User: The target is a family 2 glycosyl transferase from Psychroserpens.

Target sequence: MRIGIIIIFHNDEKKINTNSFIKYCNKTERIEFCLVNNHSKDDTYFVLKEIKAQCNNVSVVNIKKFKADNQAIKAGARYMFNHTNFNHIGYISMSILNKTNGVLMTLLETINKNQNAIATYNAMVLSSREVKQTMFQKLFSVIDHLTQLNLENQYIESRLSGKY

Starting minibinder: MAKEIKPKLSEDLSKEDLDFDEPEVLTADGKVIYYFPFEEDGKYYYFSVTMDEEEADAEEAYEEYLEFRERRLRR

In silico complex, binder last:
Amino acid sequence: MRIGIIIIFHNDEKKINTNSFIKYCNKTERIEFCLVNNHSKDDTYFVLKEIKAQCNNVSVVNIKKFKADNQAIKAGARYMFNHTNFNHIGYISMSILNKTNGVLMTLLETINKNQNAIATYNAMVLSSREVKQTMFQKLFSVIDHLTQLNLENQYIESRLSGKY
Amino acid sequence: MAKEIKPKLSEDLSKEDLDFDEPEVLTADGKVIYYFPFEEDGKYYYFSVTMDEEEADAEEAYEEYLEFRERRLRR
């Protein structure tokens, strides 16, 4: 079973812990990442390329003209569809994560800990649909799925975090 | 020669999955990818052309797309 995760970045250089991300990617064999640089003006793109250079399960997509989140997600998905077959492809928008005070590395750890639950839930959602779905209609919001699984508190930065 | 054109058709799409107003060009992992959406018999597709970044040429990619479309429209 292979899971693809698209992450949309725009001016997020300070939200990326490069060394922690590299360690995470190198220990997660079932997950492939598509890191999308949505026309950042800071060092975001440079940081993403540094991560790619040290991880064999990471791709970096660069968008030269700023796009809305849904278009940036589709750009990442088009790249992933052209290169590998996946059972599930989810997406994370850094703009949404930041608005909810979520922490990227804790979100990624939450995904890793709950891979099977996320995949099982997504399979149930897809099988419950009454119409044929396109490849883009099968994409899922990671944050929305974690909310439905009652796991959202595991990645929101707060005094409620129980992990250290 | 490092120039490679790798055309690929993708199907099983809806109109909302494509951007007919603004053709998409991406760079990824040392490649440039050109996406050309089209509609045929009520179905939606995109045709993609991948080139090495150092040799990417938008007009050449569009010519590959036009040649592809002419072959599909032959009746």

All structures and outcomes here are computed predictions, not measurements.

Does A28I+D29T+S48T in the binder help or hurt?

Reply: It hurts predicted binding, so the starting design remains the incumbent. There, A28 rests against target V61 and Y79, D29 hydrogen-bonds to target S59, Y79 and the V60 backbone, and S48 to target N82. The variant has no reliable pose. Its beta-branched side chains may crowd these sites, but no single mutation can be blamed.

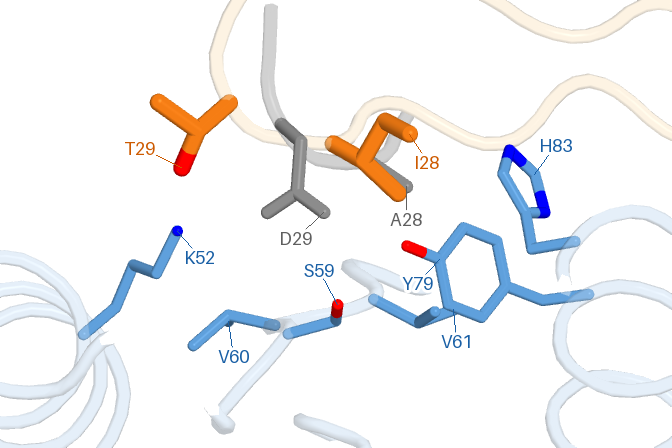
A28I and D29T near target S59, V60, V61 and Y79, with old side chains gray, new ones orange and target residues blue. The close-ups each come from a single predicted structure, whose polar contacts are dashed; a bond that most other predictions lack is treated as absent in the text.

User: Could you help me understand how D19Y affects recognition of the target?

Reply: Predicted recognition is essentially the same, and D19 stays. This loop residue has no lasting target contact, and tyrosine only grazes target Q71, so the ring seems to find little to bury against.

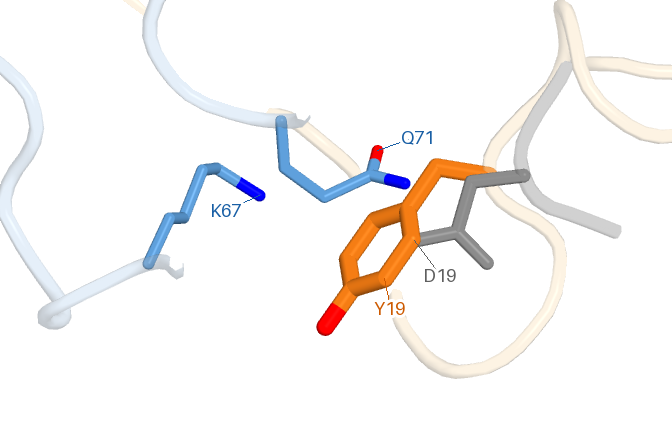
D19Y beside target K67 and Q71.

User: Does S14W+D17A+I33W outperform the incumbent?

Reply: No, it is predicted to underperform badly and cannot be placed with confidence. In the incumbent, S14 skims target T134 and Q137, D17 hydrogen-bonds to target T134 and lies against F136, and I33 contacts target Y79. Alanine cannot make that side-chain bond, and either tryptophan might be too bulky.

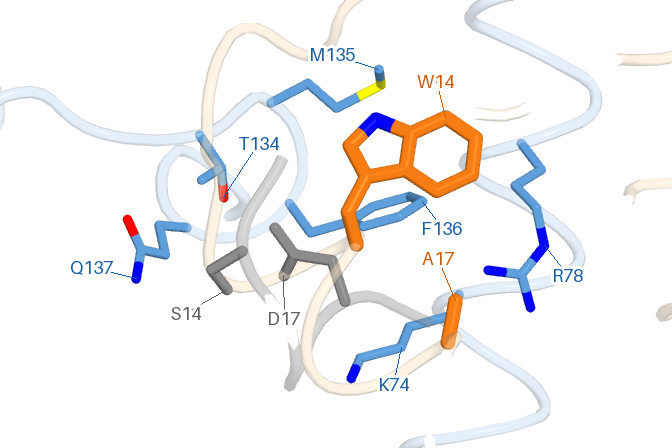
D17A and S14W, overlaid on the earlier design's pose, near target R78, T134, F136 and Q137.

User: Before I put S10G on the order sheet, does it hurt binding?

Reply: No, it is predicted to be neutral, and the incumbent stands. S10, on the first strand, only brushes target N82 and M135. Glycine gives that up while binder Y46 gains contact with M135, so the serine seems dispensable.

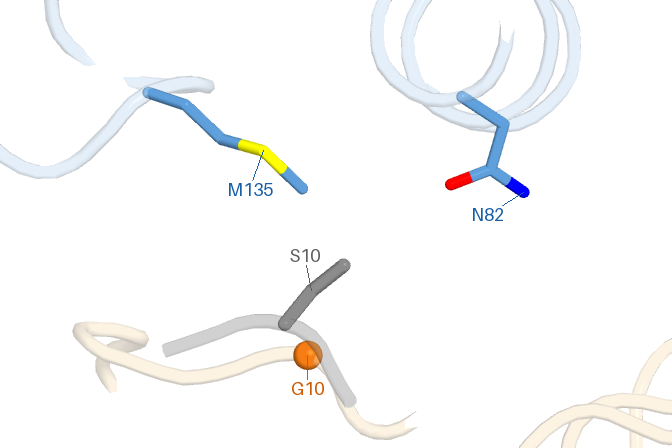
S10G near target N82 and M135.

User: Would S10D be preferred over the incumbent?

Reply: No, neither is predicted to bind better, so S10 stays. Aspartate still grazes target N82. Binder K8 shifts its hydrogen bond from N82's backbone to its side chain, and binder D19 gains a salt bridge with target K67, without net benefit.

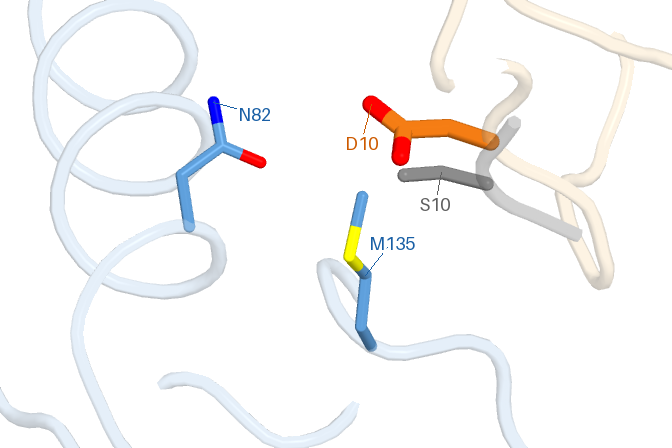
S10D near target N82 and M135.

User: Does K8Q+A28M help or hurt?

Reply: It hurts in the prediction, leaving no dependable pose. Binder K8 normally lies against target N82 and bonds to its backbone, while A28 sits against target V61 and Y79. Both larger replacements for A28 have now fared poorly, suggesting limited room, though neither was tried alone.

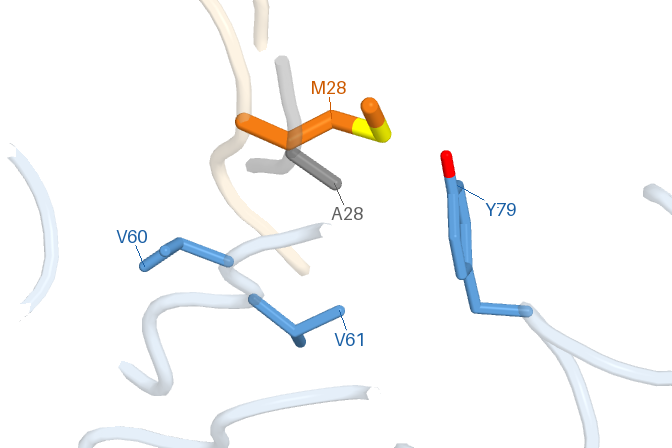
A28M beside target V60, V61 and Y79.

User: What does T27E+T50E do to recognition?

Reply: Predicted recognition improves, making this the new incumbent. On the binder's second strand, E27 keeps threonine's backbone pairing with target N62, adds a hydrogen bond to its side chain, and lies against target K64 in a salt bridge. On the fourth strand, E50 hydrogen-bonds to target H83, where threonine had no steady contact. Glutamate's reach and charge plausibly suit both sites, though their shares of the gain are unknown.

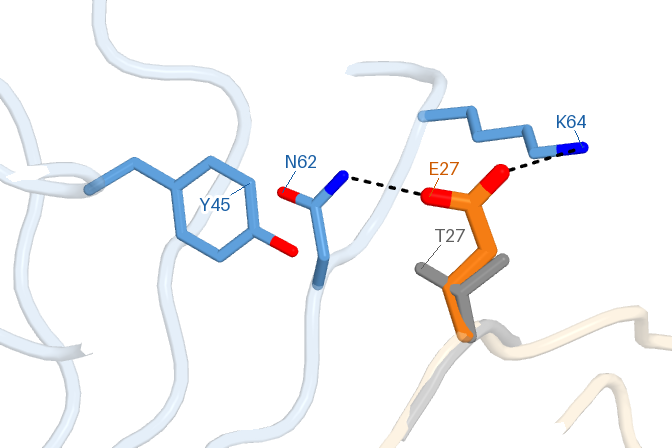
T27E with target Y45, N62 and K64.

User: Does L26V outperform the incumbent?

Reply: Yes, it is predicted to, and it is carried forward. On the second strand, leucine touches target V61 and A75, whereas valine touches only V61. Binder D29 also loses its packing on target S59 and its bond to the V60 backbone. These losses don't explain the gain; perhaps valine's preference for strands steadies the pairing next door.

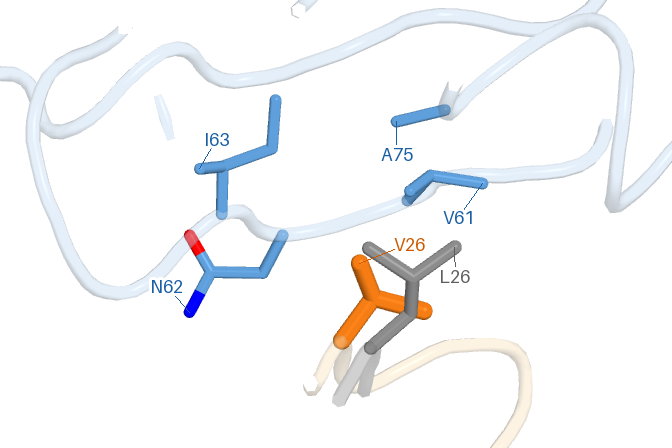
L26V near target V61, N62, I63 and A75.

User: Before I order L13A+D17N+Y46W, does it hurt binding?

Reply: Yes, predicted binding suffers, so it is dropped. Binder L13 nestles against target M135 and F136, while alanine hardly reaches the surface. N17 trades aspartate's hydrogen bond with target T134 for one with R78. W46 keeps tyrosine's contacts with target R78 and F136 and adds M135, but loses the bond to N82. Either the lost hydrophobic cover or the changed bonds could be responsible.

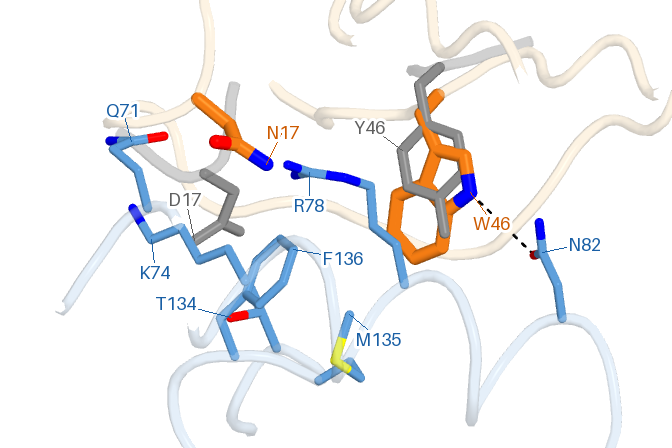
Y46W and D17N among target R78, N82, T134, M135 and F136.

User: Would K8E+E24Q be preferred?

Reply: No, the incumbent is predicted to bind better. Binder E8 loses lysine's backbone bond and most of its contact with target N82. Q24 loses contact with target A75 and replaces glutamate's salt bridge to target R78 with a hydrogen bond and packing. A neutral amide probably suits that arginine less well, but both mutations may contribute.

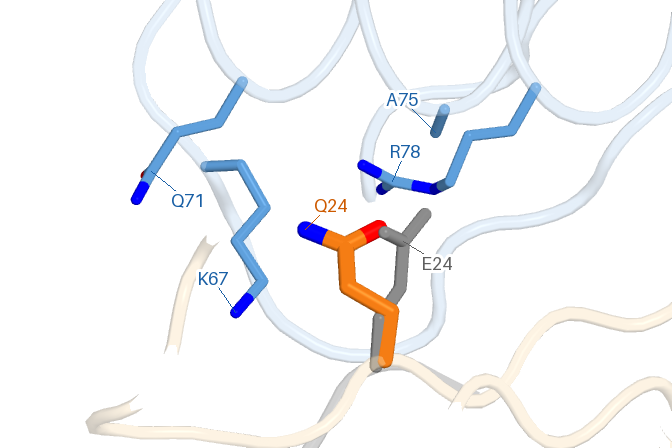
E24Q near target K67, A75 and R78.

User: Does K8I+E16D+E64A help or hurt?

Reply: It helps predicted binding and becomes the incumbent. Binder I8 rests on target N82 without lysine's hydrogen bond, so that bond appears inessential. D16 keeps the backbone bond to target K74, and position 64, in the binder's helix, has no steady target contact either way. Binder D29 recovers its S59 and V60 contacts, while E24 loses target A75. No single mutation clearly earns the credit.

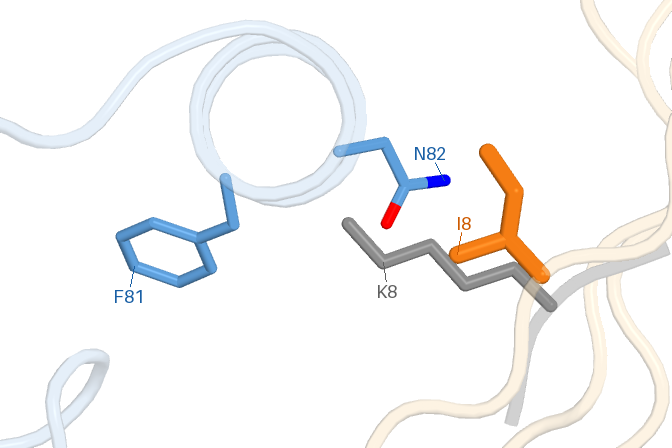
K8I beside target F81 and N82.

User: How does E22D+Y46R+E50D affect recognition?

Reply: Predicted recognition suffers greatly, with no trustworthy pose, and the incumbent stays. Binder E22 only grazes target K65, but Y46 lies against target R78 and F136, and E50 bonds to target H83. Arginine would put a positive charge beside R78, and the shorter D50 may miss H83; both are plausible causes.

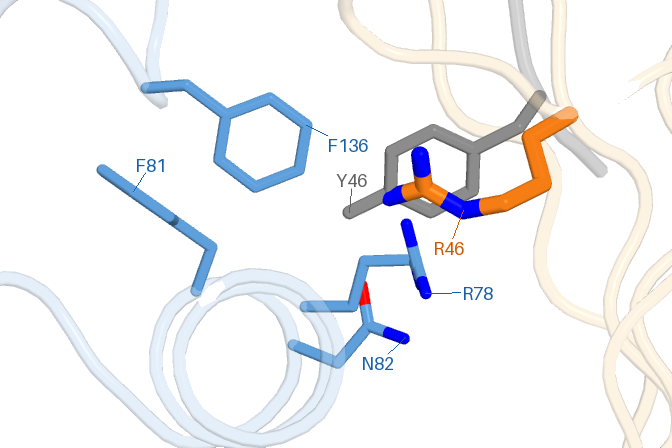
Y46R near target R78, F81, N82 and F136.

User: Does D12T+V26W+D29W outperform the incumbent?

Reply: No, it is predicted to do far worse and has no convincing pose. Binder D12 merely brushes target T134, but V26 sits against target V61, and D29 forms a salt bridge with target K52 alongside hydrogen bonds to S59, Y79 and the V60 backbone. Tryptophan could crowd either site and cannot replace the carboxylate.

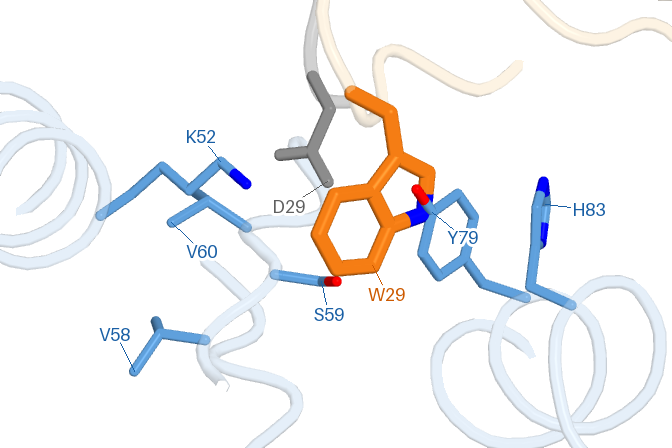
D29W, overlaid on the earlier design's pose, near target K52, S59, V60 and Y79.

User: Before I order D12G+E24D, does it hurt binding?

Reply: Yes, predicted binding suffers, so it is set aside. Binder G12 still only skims target T134, and now M135. D24 keeps the salt bridge to target R78 and adds one to K67, while binder Y46 regains its bond to target N82. The contacts don't account for the decline.

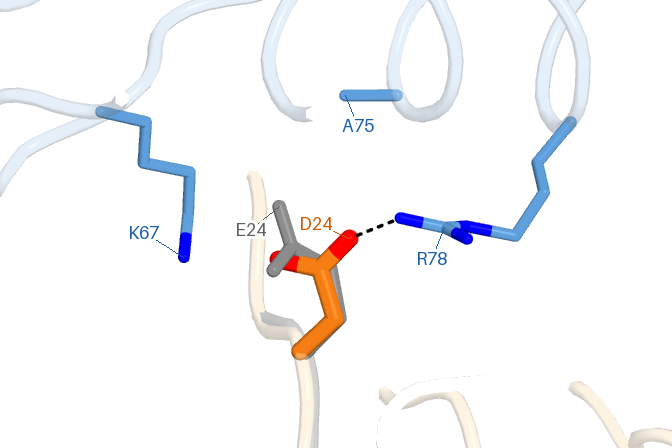
E24D with target K67, A75 and R78.

User: Would S14N+D29W+S48N be preferred?

Reply: No, the incumbent is predicted to bind far better, and the variant's placement is uncertain. Binder S14 has only glancing contact with target T134 and Q137. W29 again removes the carboxylate facing target K52, and N48 enlarges the serine that bonds to target N82. I suspect those changes more, though neither is isolated.

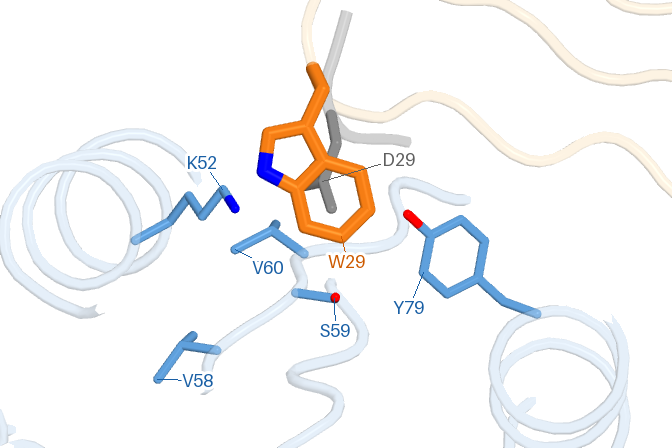
D29W, overlaid on the earlier design's pose, beside target K52, S59 and Y79.

User: Does D12G+R72V+R74S help or hurt?

Reply: It helps in the prediction and becomes the incumbent. Binder G12 grazes target T134 as aspartate did, and binder helix positions 72 and 74 have no steady target contact before or after. Binder S10 loses a bond to target N82, and D29 loses its S59 contacts, so the interface doesn't explain the gain. Removing positive charge might suit this lysine-rich surface. D12G also appeared in a losing variant, so its own effect is unclear.

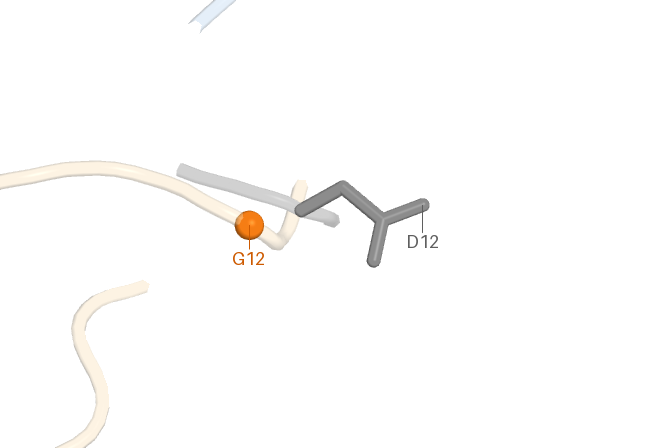
D12G, with no target residue close enough to be drawn.

User: What does S48A do to recognition?

Reply: Predicted recognition suffers greatly, so S48 stays. Removing the hydroxyl breaks the hydrogen bond to target N82, which alanine scarcely touches. Binder Y46 also loses contact with target F136, and a backbone bond from binder D17 to target R78 evidently doesn't compensate. Since this mutation comes alone, it is good evidence that the hydroxyl matters.

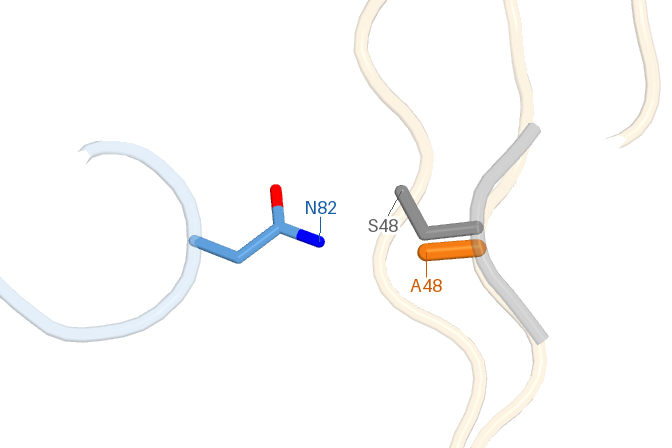
S48A beside target N82.

User: Does I8L+D17E outperform the incumbent?

Reply: No, it is predicted to underperform by a wide margin and is dropped. Binder L8 still rests on target N82, and E17 still bonds to target T134 and lies against F136. Neighbouring binder D16 loses its backbone bond to target K74. The longer glutamate may displace the loop, but so modest a change in contacts hardly explains so large a drop.

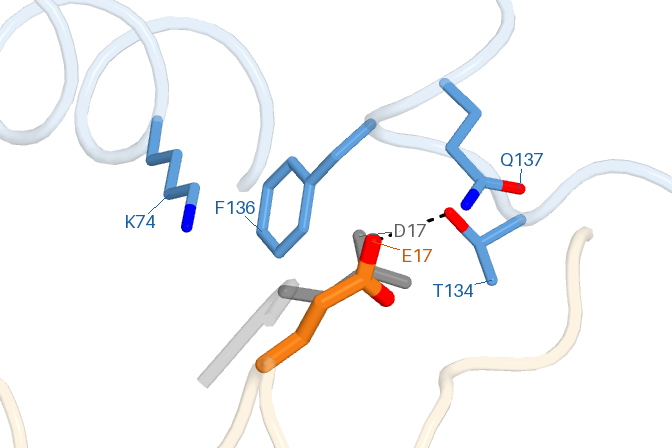
D17E near target K74, T134, F136 and Q137.

User: Which design is best overall, and what does this target want?

Reply: The best carries K8I+D12G+E16D+L26V+T27E+T50E+E64A+R72V+R74S. It is predicted to bind far better than the start, with a confidently modelled interface.

Final sequence: MAKEIKPILSEGLSKDDLDFDEPEVVEADGKVIYYFPFEEDGKYYYFSVEMDEEEADAEEAYEAYLEFRERVLSR

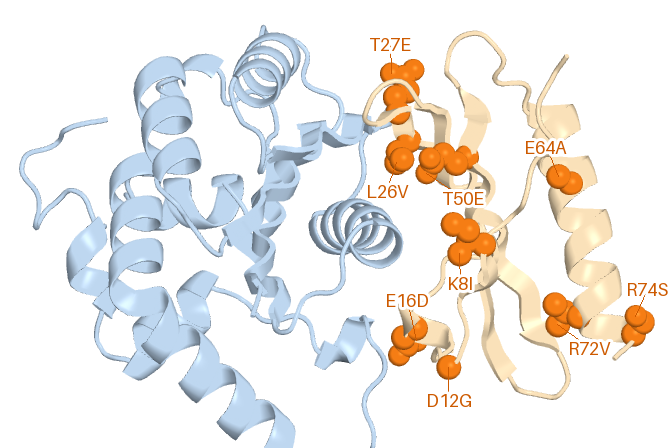
The final complex, with the target pale blue, the binder pale orange and side chains that differ from the start as orange spheres.

The predictions favor a binder strand paired with target N62, with compact hydrophobic V26 and A28 against target V61. They favor acidic residues facing the target's basic ones: E22 to K65, E24 to K67 and R78, E27 to K64, and D29 to K52.

Along the target's helix, they favor binder I33 on Y79, Y35 and Y46 on R78, I8 and the S48 hydroxyl on N82, and E50 reaching H83. Binder L13 and Y46 cover target M135 and F136, while D17 bonds to target T134 and the D16 backbone to target K74. Binder positions 10 and 19 tolerate the changes tried.

The clearest support is for valine at 26 and serine at 48, the positions where a lone mutation changes the outcome. Combined mutations more tentatively argue against bulk at 26, 28, 29 and 33, shrinking L13, and replacing D17, E24 or Y46, even with similar residues.